# A helical minibinder against RNA polymerase subunit sigma-70

The site on this sigma-70 subunit, from the PVC group of bacteria, posed a problem of mixed chemistry. Its helices displayed leucines and aromatic rings among charged side chains, so a binder had to cover oily surface while accommodating the charges beside it.

Target sequence: MEPDRTESLVRLLTQYQGELFRYVFTLLPNEADARDVLQETNVALYRKFGTYDPDRPFLTWAYTFAYLEVLKQRDRNRRGVAPFSRELVERLAREREEHEPILALRLQALDQCLETLPPDDRELIRRRYQEKTRTGELAQEVGDSRRTLFRNLDRIRRVLHDCITRRVAAGV

Starting binder: MDKKIRKEIKEAIKKAKKAIEDSDGELGLFVDIEFEPVQSEKDGDLEKLIDLAITALDAIYRALKR

Co-folded model of the target and the binder:
């Protein structure tokens, strides 16, 4: 038994717990179940750490265990919710391993892009999304048909999408 | 097969958007923004739909942590 291998595993698990949880939650979007699967995954990783090749990315190795634990949890049919088919779970697992989520960067860009909107457009977005004003009420308040309101919201969302994409690209 | 997966992904995104909008309007806006380009494409966008599902599920996770 090599104590420094145990310390190495503890560092890796601590470093990557968030990423492992996000991987599991993507495949099994139920917080309690995902937390249980993460615990089982940690146990499996501890038991099998001797098989970990240090030249291999830790998450690539660890995801194979997390995936299997997700399938075990999914096969229990005691829940009233069946979130994803096995085929979708398999597809999400492949894409999640290759997908690099830049969610935080794009969300920061969204905040910046919102500040660049004309005041009327920014207020419309605020009313629709933060106050959750129903579209019928909002259309009446701004003097628009419901159809015109939807077109304006679509336009604003496209403007924001382009702005986010450009800001993230510029922040390379 | 692809038709069934596309339908299931779209339902997952819809559920995610509802959950996010109920808890965090900014994340709901974000998911709508990311989904807009995919809505305009009919074929050959399965990878984009999967990427959007991953994005929406990550957003739910972040909303739960806030």
């Amino acid at each position: 038994m090599e104590p420094d291998r145990t310390e190495s595993l503890v560092r890796l698990l601590t470093q990557y717990q968030g990423e492992l949880f996000r991987y599991v939650f993507t495949l099994l979007p139920n917080e309690a179940d995902a937390r249980d699967v993460l615990q089982e995954t940690n146990v499996a990783l501890y038991r099998k750490f001797g098989t970990y090749d240090p030249d291999r990315p830790f998450l690539t190795w660890a995801y194979t265990f997390a995936y299997l634990e997700v399938l075990k949890q999914r096969d229990r049919n005691r829940r009233g919710v069946a979130p994803f088919s096995r085929e979708l779970v398999e597809r999400l697992a492949r894409e999640r391993e290759e997908h690099e989520p830049i969610l935080a960067l794009r969300l920061q860009a969204l905040d910046q892009c919102l500040e660049t909107l004309p005041p009327d457009d920014r207020e419309l977005i605020r009313r629709r999304y933060q106050e959750k004003t129903r579209t019928g009420e909002l259309a009446q308040e701004v003097g628009d048909s419901r159809r015109t309101l939807f077109r304006n919201l679509d336009r604003i969302r496209r403007v924001l999408h382009d702005c986010i994409t450009r800001r993230v690209a510029a922040g390379v | 097969m692809d038709k069934k997966i596309r339908k299931e992904i779209k339902e997952a995104i819809k559920k995610a958007k509802k959950a996010i909008e109920d808890s965090d309007g900014e994340l709901g806006l974000f998911v709508d923004i990311e989904f807009e380009p995919v809505q305009s494409e009919k074929d050959g966008d399965l990878e984009k739909l999967i990427d959007l599902a991953i994005t929406a599920l990550d957003a739910i996770y972040r909303a739960l942590k806030r």

All structures and changes in binding described here were computed, and none was measured experimentally. Each step made replacements in the binder and compared the result with the baseline, the best design up to that point. Replacements were carried forward only where stated.

## The central helix and its flanks

Step 1 combined Ile33→Asp + Leu64→Pro. Ile33, in the binder's second helix, had rested against target Arg157, Leu160, His161 and Ile164, and Leu64 against target Phe25. The variant underperformed badly in silico and could not be placed reliably. A charge in a largely nonpolar pocket and a helix-breaking proline were both plausible causes.

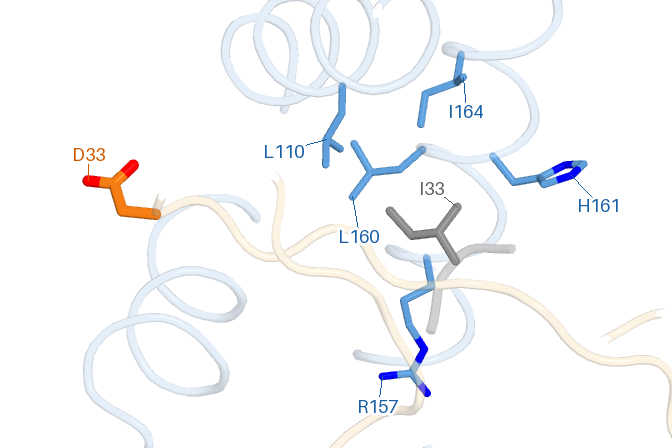
Ile33→Asp laid onto the baseline pose near target Leu160, His161 and Ile164, with the old side chain gray, the new one orange and target residues blue. Each close-up shows one of several predicted models, with close polar atoms joined by dashes; the description keeps to bonds found in a majority of the models.

Step 2 tried Glu26→Gln + Leu64→Met, where the glutamate had sat near the like charge of target Asp111 and the leucine on target Phe25. Predicted binding was essentially unchanged. Gln26 hydrogen-bonded to Asp111 and Met64 also reached target Phe21 and Glu31, while binder Pro37 left target His161. The added contacts brought no evident net benefit.

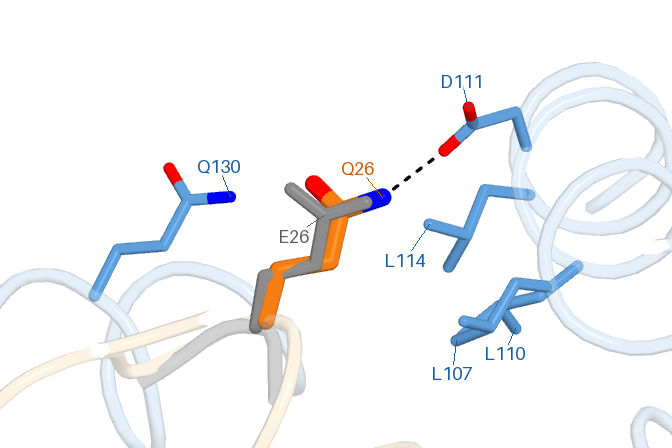
Glu26→Gln beside target Leu107, Asp111 and Gln130.

In step 3, Glu8→Met + Leu29→Val replaced a hydrogen-bond partner of target Ser85 and a leucine nestled among target Leu110, Leu114, Ile125, Tyr129 and Leu160. Binding was predicted to be far weaker, with no dependable pose. Methionine probably could not reproduce the hydrogen bonds, and valine may have been too short for the pocket.

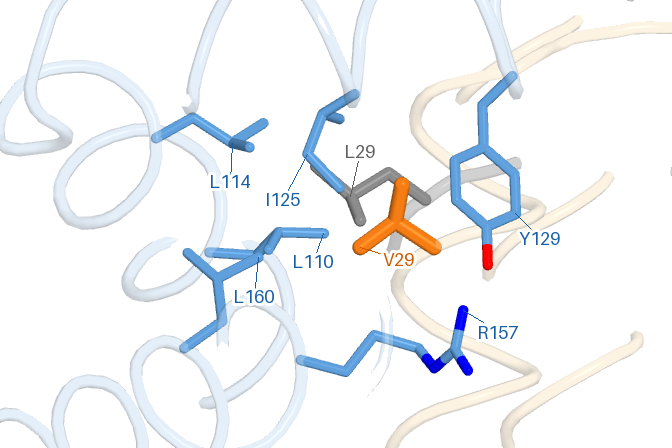
Leu29→Val among target Leu110, Leu114, Ile125 and Tyr129.

Step 4 made Leu29→Ile + Ile33→Leu + Glu36→Asp, altering both pocket residues and a glutamate salt-bridged to target Arg158. This design underperformed by a wide margin in silico, and its contacts were uncertain. Since each replacement preserved chemical class, shape or reach probably mattered somewhere along this helix.

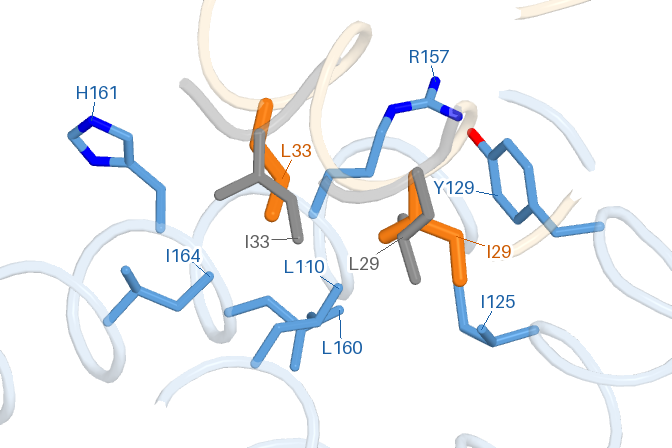
Leu29→Ile + Ile33→Leu with target Tyr129, Leu160 and Ile164.

## The outer helices and the target's Ser85 region

Step 5 paired Glu8→Tyr + Glu26→Ser. The first glutamate had bonded to the backbone and side chain of target Ser85, and the second had lain near target Asp111. The variant was predicted to bind more weakly and had no settled placement. As position 26 had tolerated losing its charge, suspicion fell mainly on position 8.

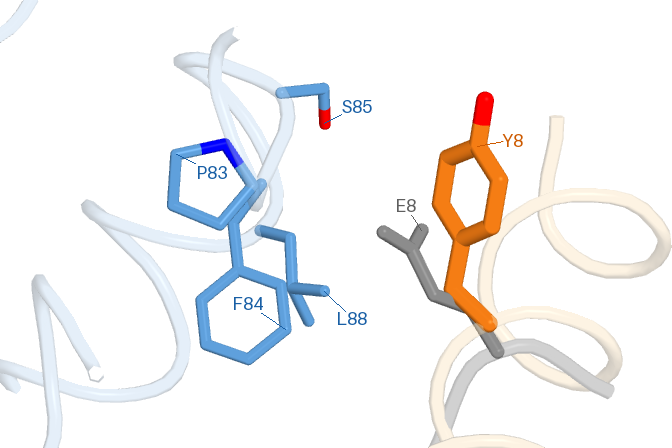
Glu8→Tyr near target Phe84, Ser85 and Leu88.

Step 6 introduced Ile9→Phe + Thr55→Tyr, where the isoleucine had leaned on target Leu88 and the threonine had grazed target Leu103. The pair underperformed in silico. No trustworthy pose emerged, though either ring might have crowded the interface.

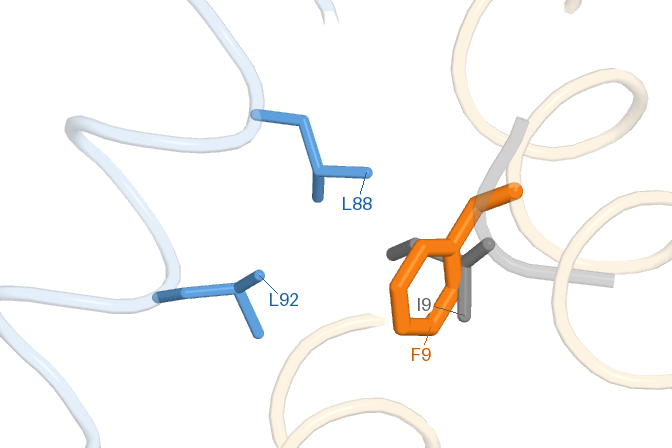
Ile9→Phe laid onto the baseline pose beside target Leu88 and Leu92.

With Glu36→Asp + Ile50→Ala, step 7 changed the partner of target Arg158 and an isoleucine lying across target Arg91 and Glu95. Weaker binding was predicted, without a reliable arrangement of the chains. Shortening either side chain could have left its partners out of reach.

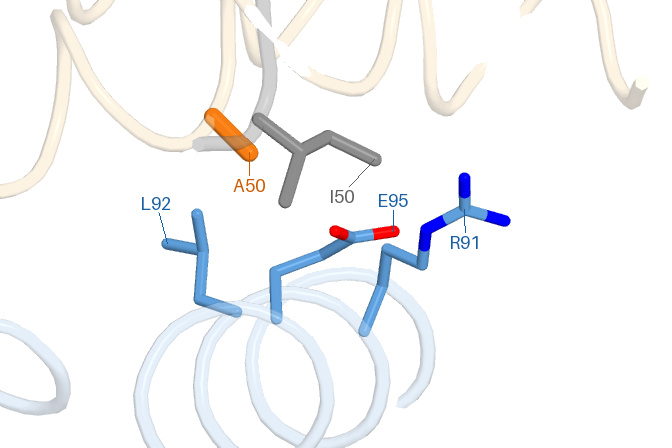
Ile50→Ala facing target Arg91, Leu92 and Glu95.

Step 8 applied Met1→Ser + Gly28→Ala. The methionine had touched target Glu87, and the glycine had only brushed target Tyr129. The design outperformed the baseline in silico and replaced it. The backbone of Ser1 hydrogen-bonded to Glu87, while Ala28 still only skimmed Tyr129. The new bond or alanine's greater helix preference may have helped.

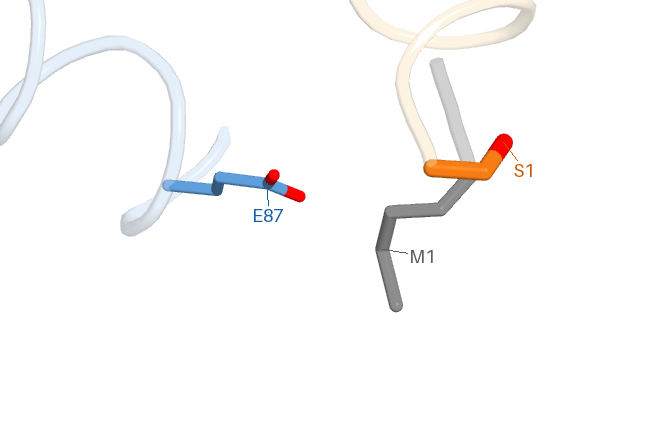
Met1→Ser next to target Glu87.

## Around target Tyr129 and Phe84

Step 9 tested Gly25→Ser + Leu29→Tyr, involving a loop glycine at the edge of target Tyr129 and the leucine in the adjoining pocket. It underperformed in silico, leaving the pose unresolved. Together with the valine and isoleucine variants, this suggested a pocket suited to leucine's shape, although position 29 never changed alone.

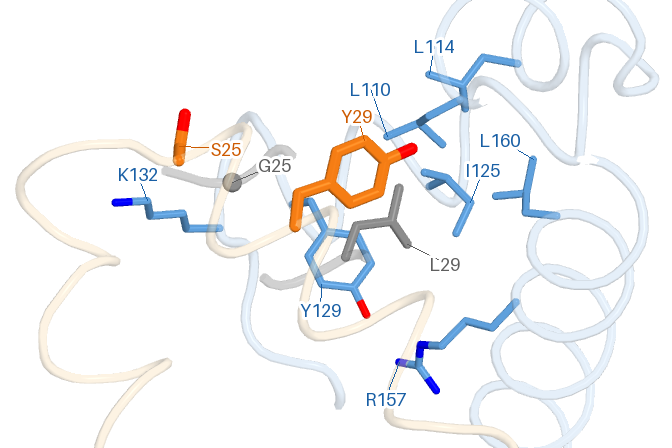
Gly25→Ser + Leu29→Tyr with target Leu114, Ile125, Tyr129 and Lys132.

Step 10 brought Ile5→Pro + Glu8→Asp + Leu57→Ile. On the target, Ile5 had contacted Glu87 and Leu88, Glu8 had held Ser85, and Leu57 had met Thr26, Pro29 and Phe84. The result was predicted to bind more weakly. Pro5 and Asp8 made only glancing contact, and Ile57 traded Pro29 for target Phe25. A loosened first helix was a likely explanation.

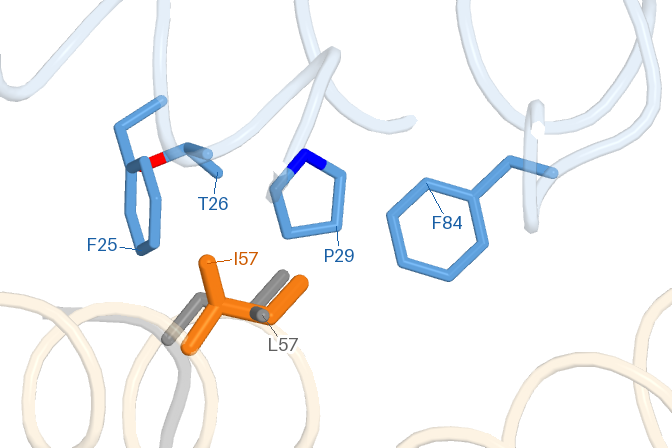
Leu57→Ile among target Phe25, Thr26, Pro29 and Phe84.

In step 11, Asp32→Leu + Ile54→Gln replaced a hydrogen-bond partner of target Tyr129 and an isoleucine set against target Leu92, Glu95, Arg96 and His99. The variant underperformed in silico. Leu32 touched Tyr129 and target Arg157 without that bond, while Gln54 bonded to the Leu92 backbone. Binder Leu29 and Ile33 lost target Leu114 and Ile164, respectively, suggesting a poorer seat for the central helix.

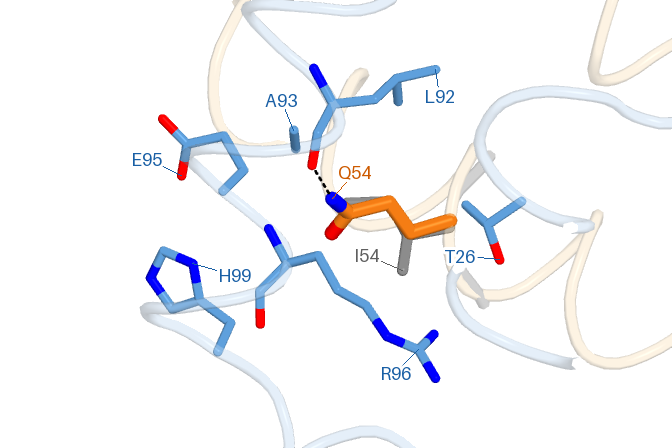
Ile54→Gln beside target Leu92, Glu95 and Arg96.

## The target's arginines and neighboring leucines

Step 12 made Pro37→Ala + Arg62→Asp. The proline had met target His161, and the arginine had touched target Leu107 close to the positive charge of target Arg22. Tighter binding was predicted, and both replacements were kept. Asp62 formed a salt bridge with Arg22 and contacted target Leu103, while Ala37 retained His161. Turning repulsion into attraction probably helped, as might removing a helical proline.

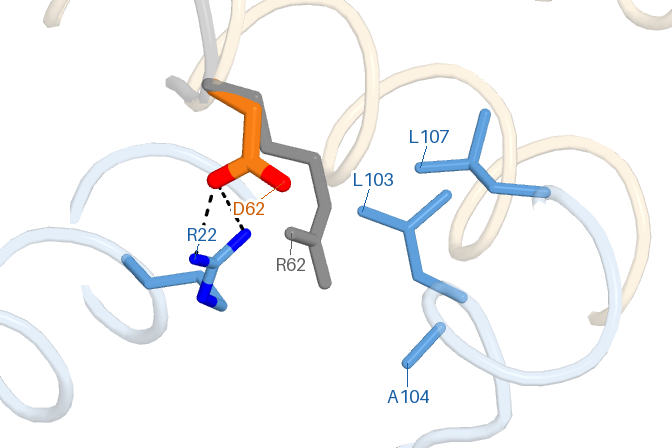
Arg62→Asp with target Arg22, Leu103 and Leu107.

Step 13 combined Glu8→His + Ile33→Phe + Asp51→Tyr, at positions facing target Ser85, the Leu160 pocket and Glu95, respectively. It underperformed severely in silico and yielded no credible pose. Lost Ser85 bonds or an overfilled pocket would have fitted the earlier results, but the effects could not be separated.

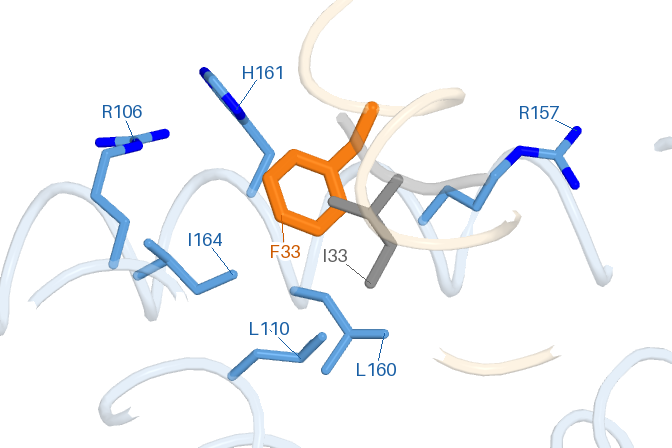
Ile33→Phe among target Arg157, Leu160, His161 and Ile164.

Step 14 tried Thr55→Arg + Ala59→Ser, whose original side chains had scarcely reached target Arg106 and Leu103. Predicted to bind more tightly, this became the baseline. Arg55 lightly brushed target Pro101, Leu103, Ala104 and Leu107, and Ser59 had no lasting partner. These contacts did not explain the gain.

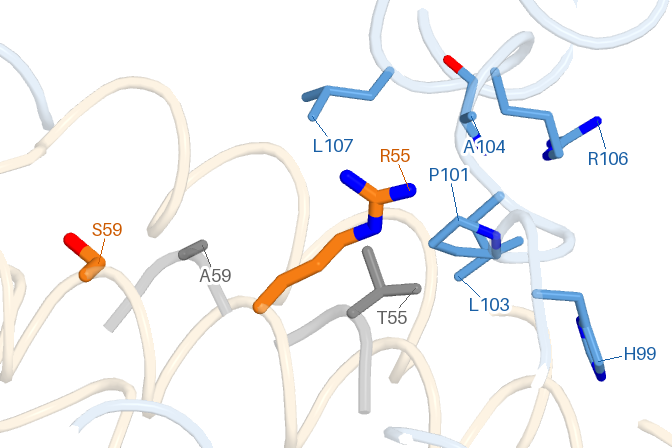
Thr55→Arg + Ala59→Ser near target Pro101, Leu103 and Arg106.

In step 15, Ile5→Tyr + Asp32→Trp changed the neighbor of target Glu87 and Leu88 and the aspartate bonded to target Tyr129. The variant performed about level with the baseline in silico. Tyr5 kept the same neighbors, and Trp32 lay against Tyr129 and target Arg157. Its broad ring perhaps made up for the missing hydrogen bond.

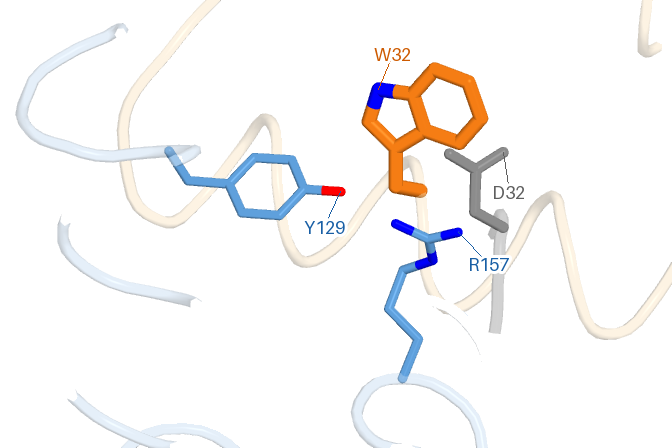
Asp32→Trp beside target Tyr129 and Arg157, with the old binder laid onto the new pose.

Step 16 introduced Ala19→Lys + Asp24→Lys + Phe30→Leu. Only the phenylalanine had made steady contact, with target Leu103, Arg106, Leu107 and Leu110. The design outperformed the baseline in silico and was carried forward. Leu30 kept Arg106 and Leu107, Lys24 reached target Lys132, and Lys19 stayed free. Binder Gly25 gained a backbone hydrogen bond to target Tyr129, and binder Ala28 settled against that tyrosine. The smaller side chain or the altered loop may have allowed a closer approach.

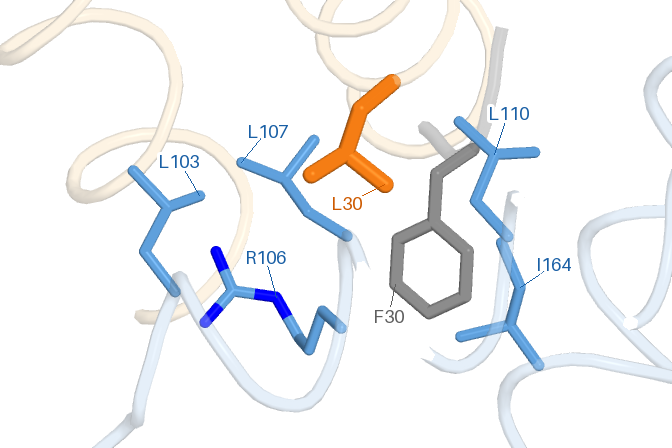
Phe30→Leu with target Leu103, Arg106, Leu107 and Leu110.

## Along the binder's third helix

Step 17 paired Ile50→Ala + Arg66→Gln. The isoleucine had spanned target Arg91, Leu92 and Glu95, whereas the terminal arginine had no regular partner. Binding was predicted to be much weaker. Ala50 retained only Glu95 and Gln66 remained unengaged, so lost packing at position 50 was the likelier cause, consistent with step 7.

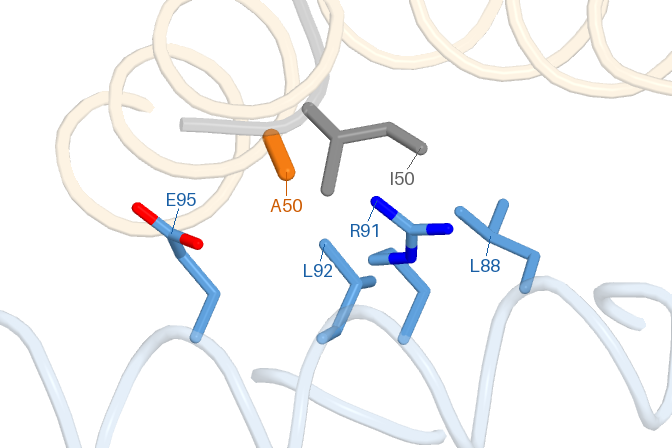
Ile50→Ala near target Leu88, Arg91, Leu92 and Glu95.

Step 18 applied Ala56→Tyr + Asp58→Ala + Arg66→Gln. Of these, only the aspartate had engaged the target, notably through salt bridges to Arg22 and Arg106. The variant underperformed heavily in silico. Ala58 merely grazed target Arg22 and Thr26, and the other new residues found no stable partners. The lost bridges were the probable cause, though Tyr56 might also have disturbed the binder's fold.

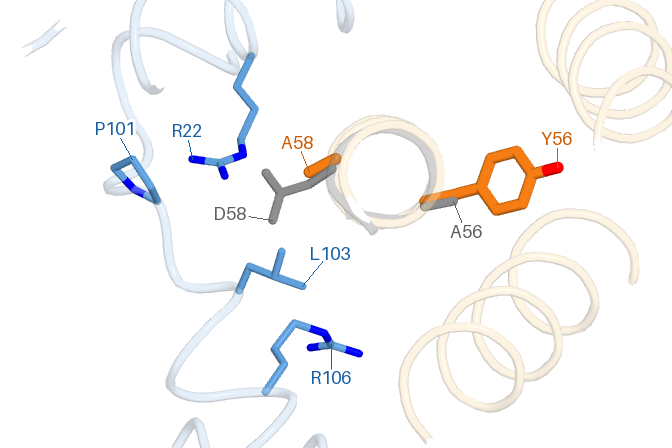
Ala56→Tyr + Asp58→Ala with target Arg22, Pro101 and Arg106.

## The whole interface

The best design came from step 16 and far outperformed the start in silico. It carried Met1→Ser + Ala19→Lys + Asp24→Lys + Gly28→Ala + Phe30→Leu + Pro37→Ala + Thr55→Arg + Ala59→Ser + Arg62→Asp.

Final binder: SDKKIRKEIKEAIKKAKKKIEDSKGELALLVDIEFEAVQSEKDGDLEKLIDLAIRALDSIYDALKR

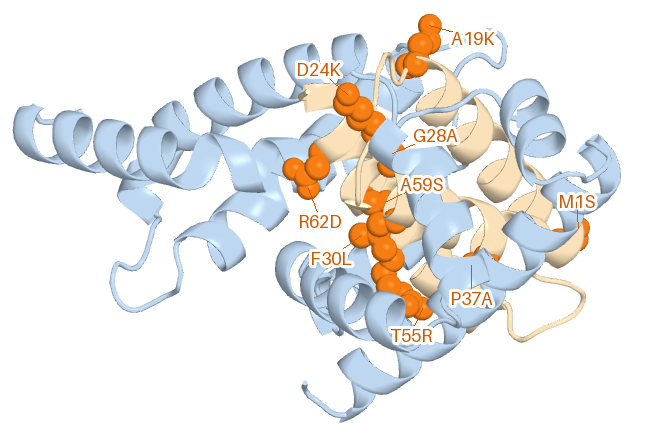
The final complex, with the target pale blue, the binder pale orange and side chains that differ from the start as orange spheres.

Because replacements always came in groups, preferences at single positions remained inferences. On the binder's central helix, the predictions favored Leu29 in the pocket by target Tyr129 and Ile33 against target Leu160 and His161, accompanied by leucine at 30 and alanines at 28 and 37. On the first helix, they favored a glutamate at 8, long enough to hydrogen-bond to target Ser85. On the third, they favored nonpolar Ile50 and Ile54 over target Leu92, with acidic Asp58 between target Arg22 and Arg106 and Asp62 also facing Arg22.

The predictions disfavored designs that reshaped binder positions 29 or 33, even conservatively, replaced Glu8, trimmed Ile50 or Asp58 to alanine, or put proline into a contacting helix.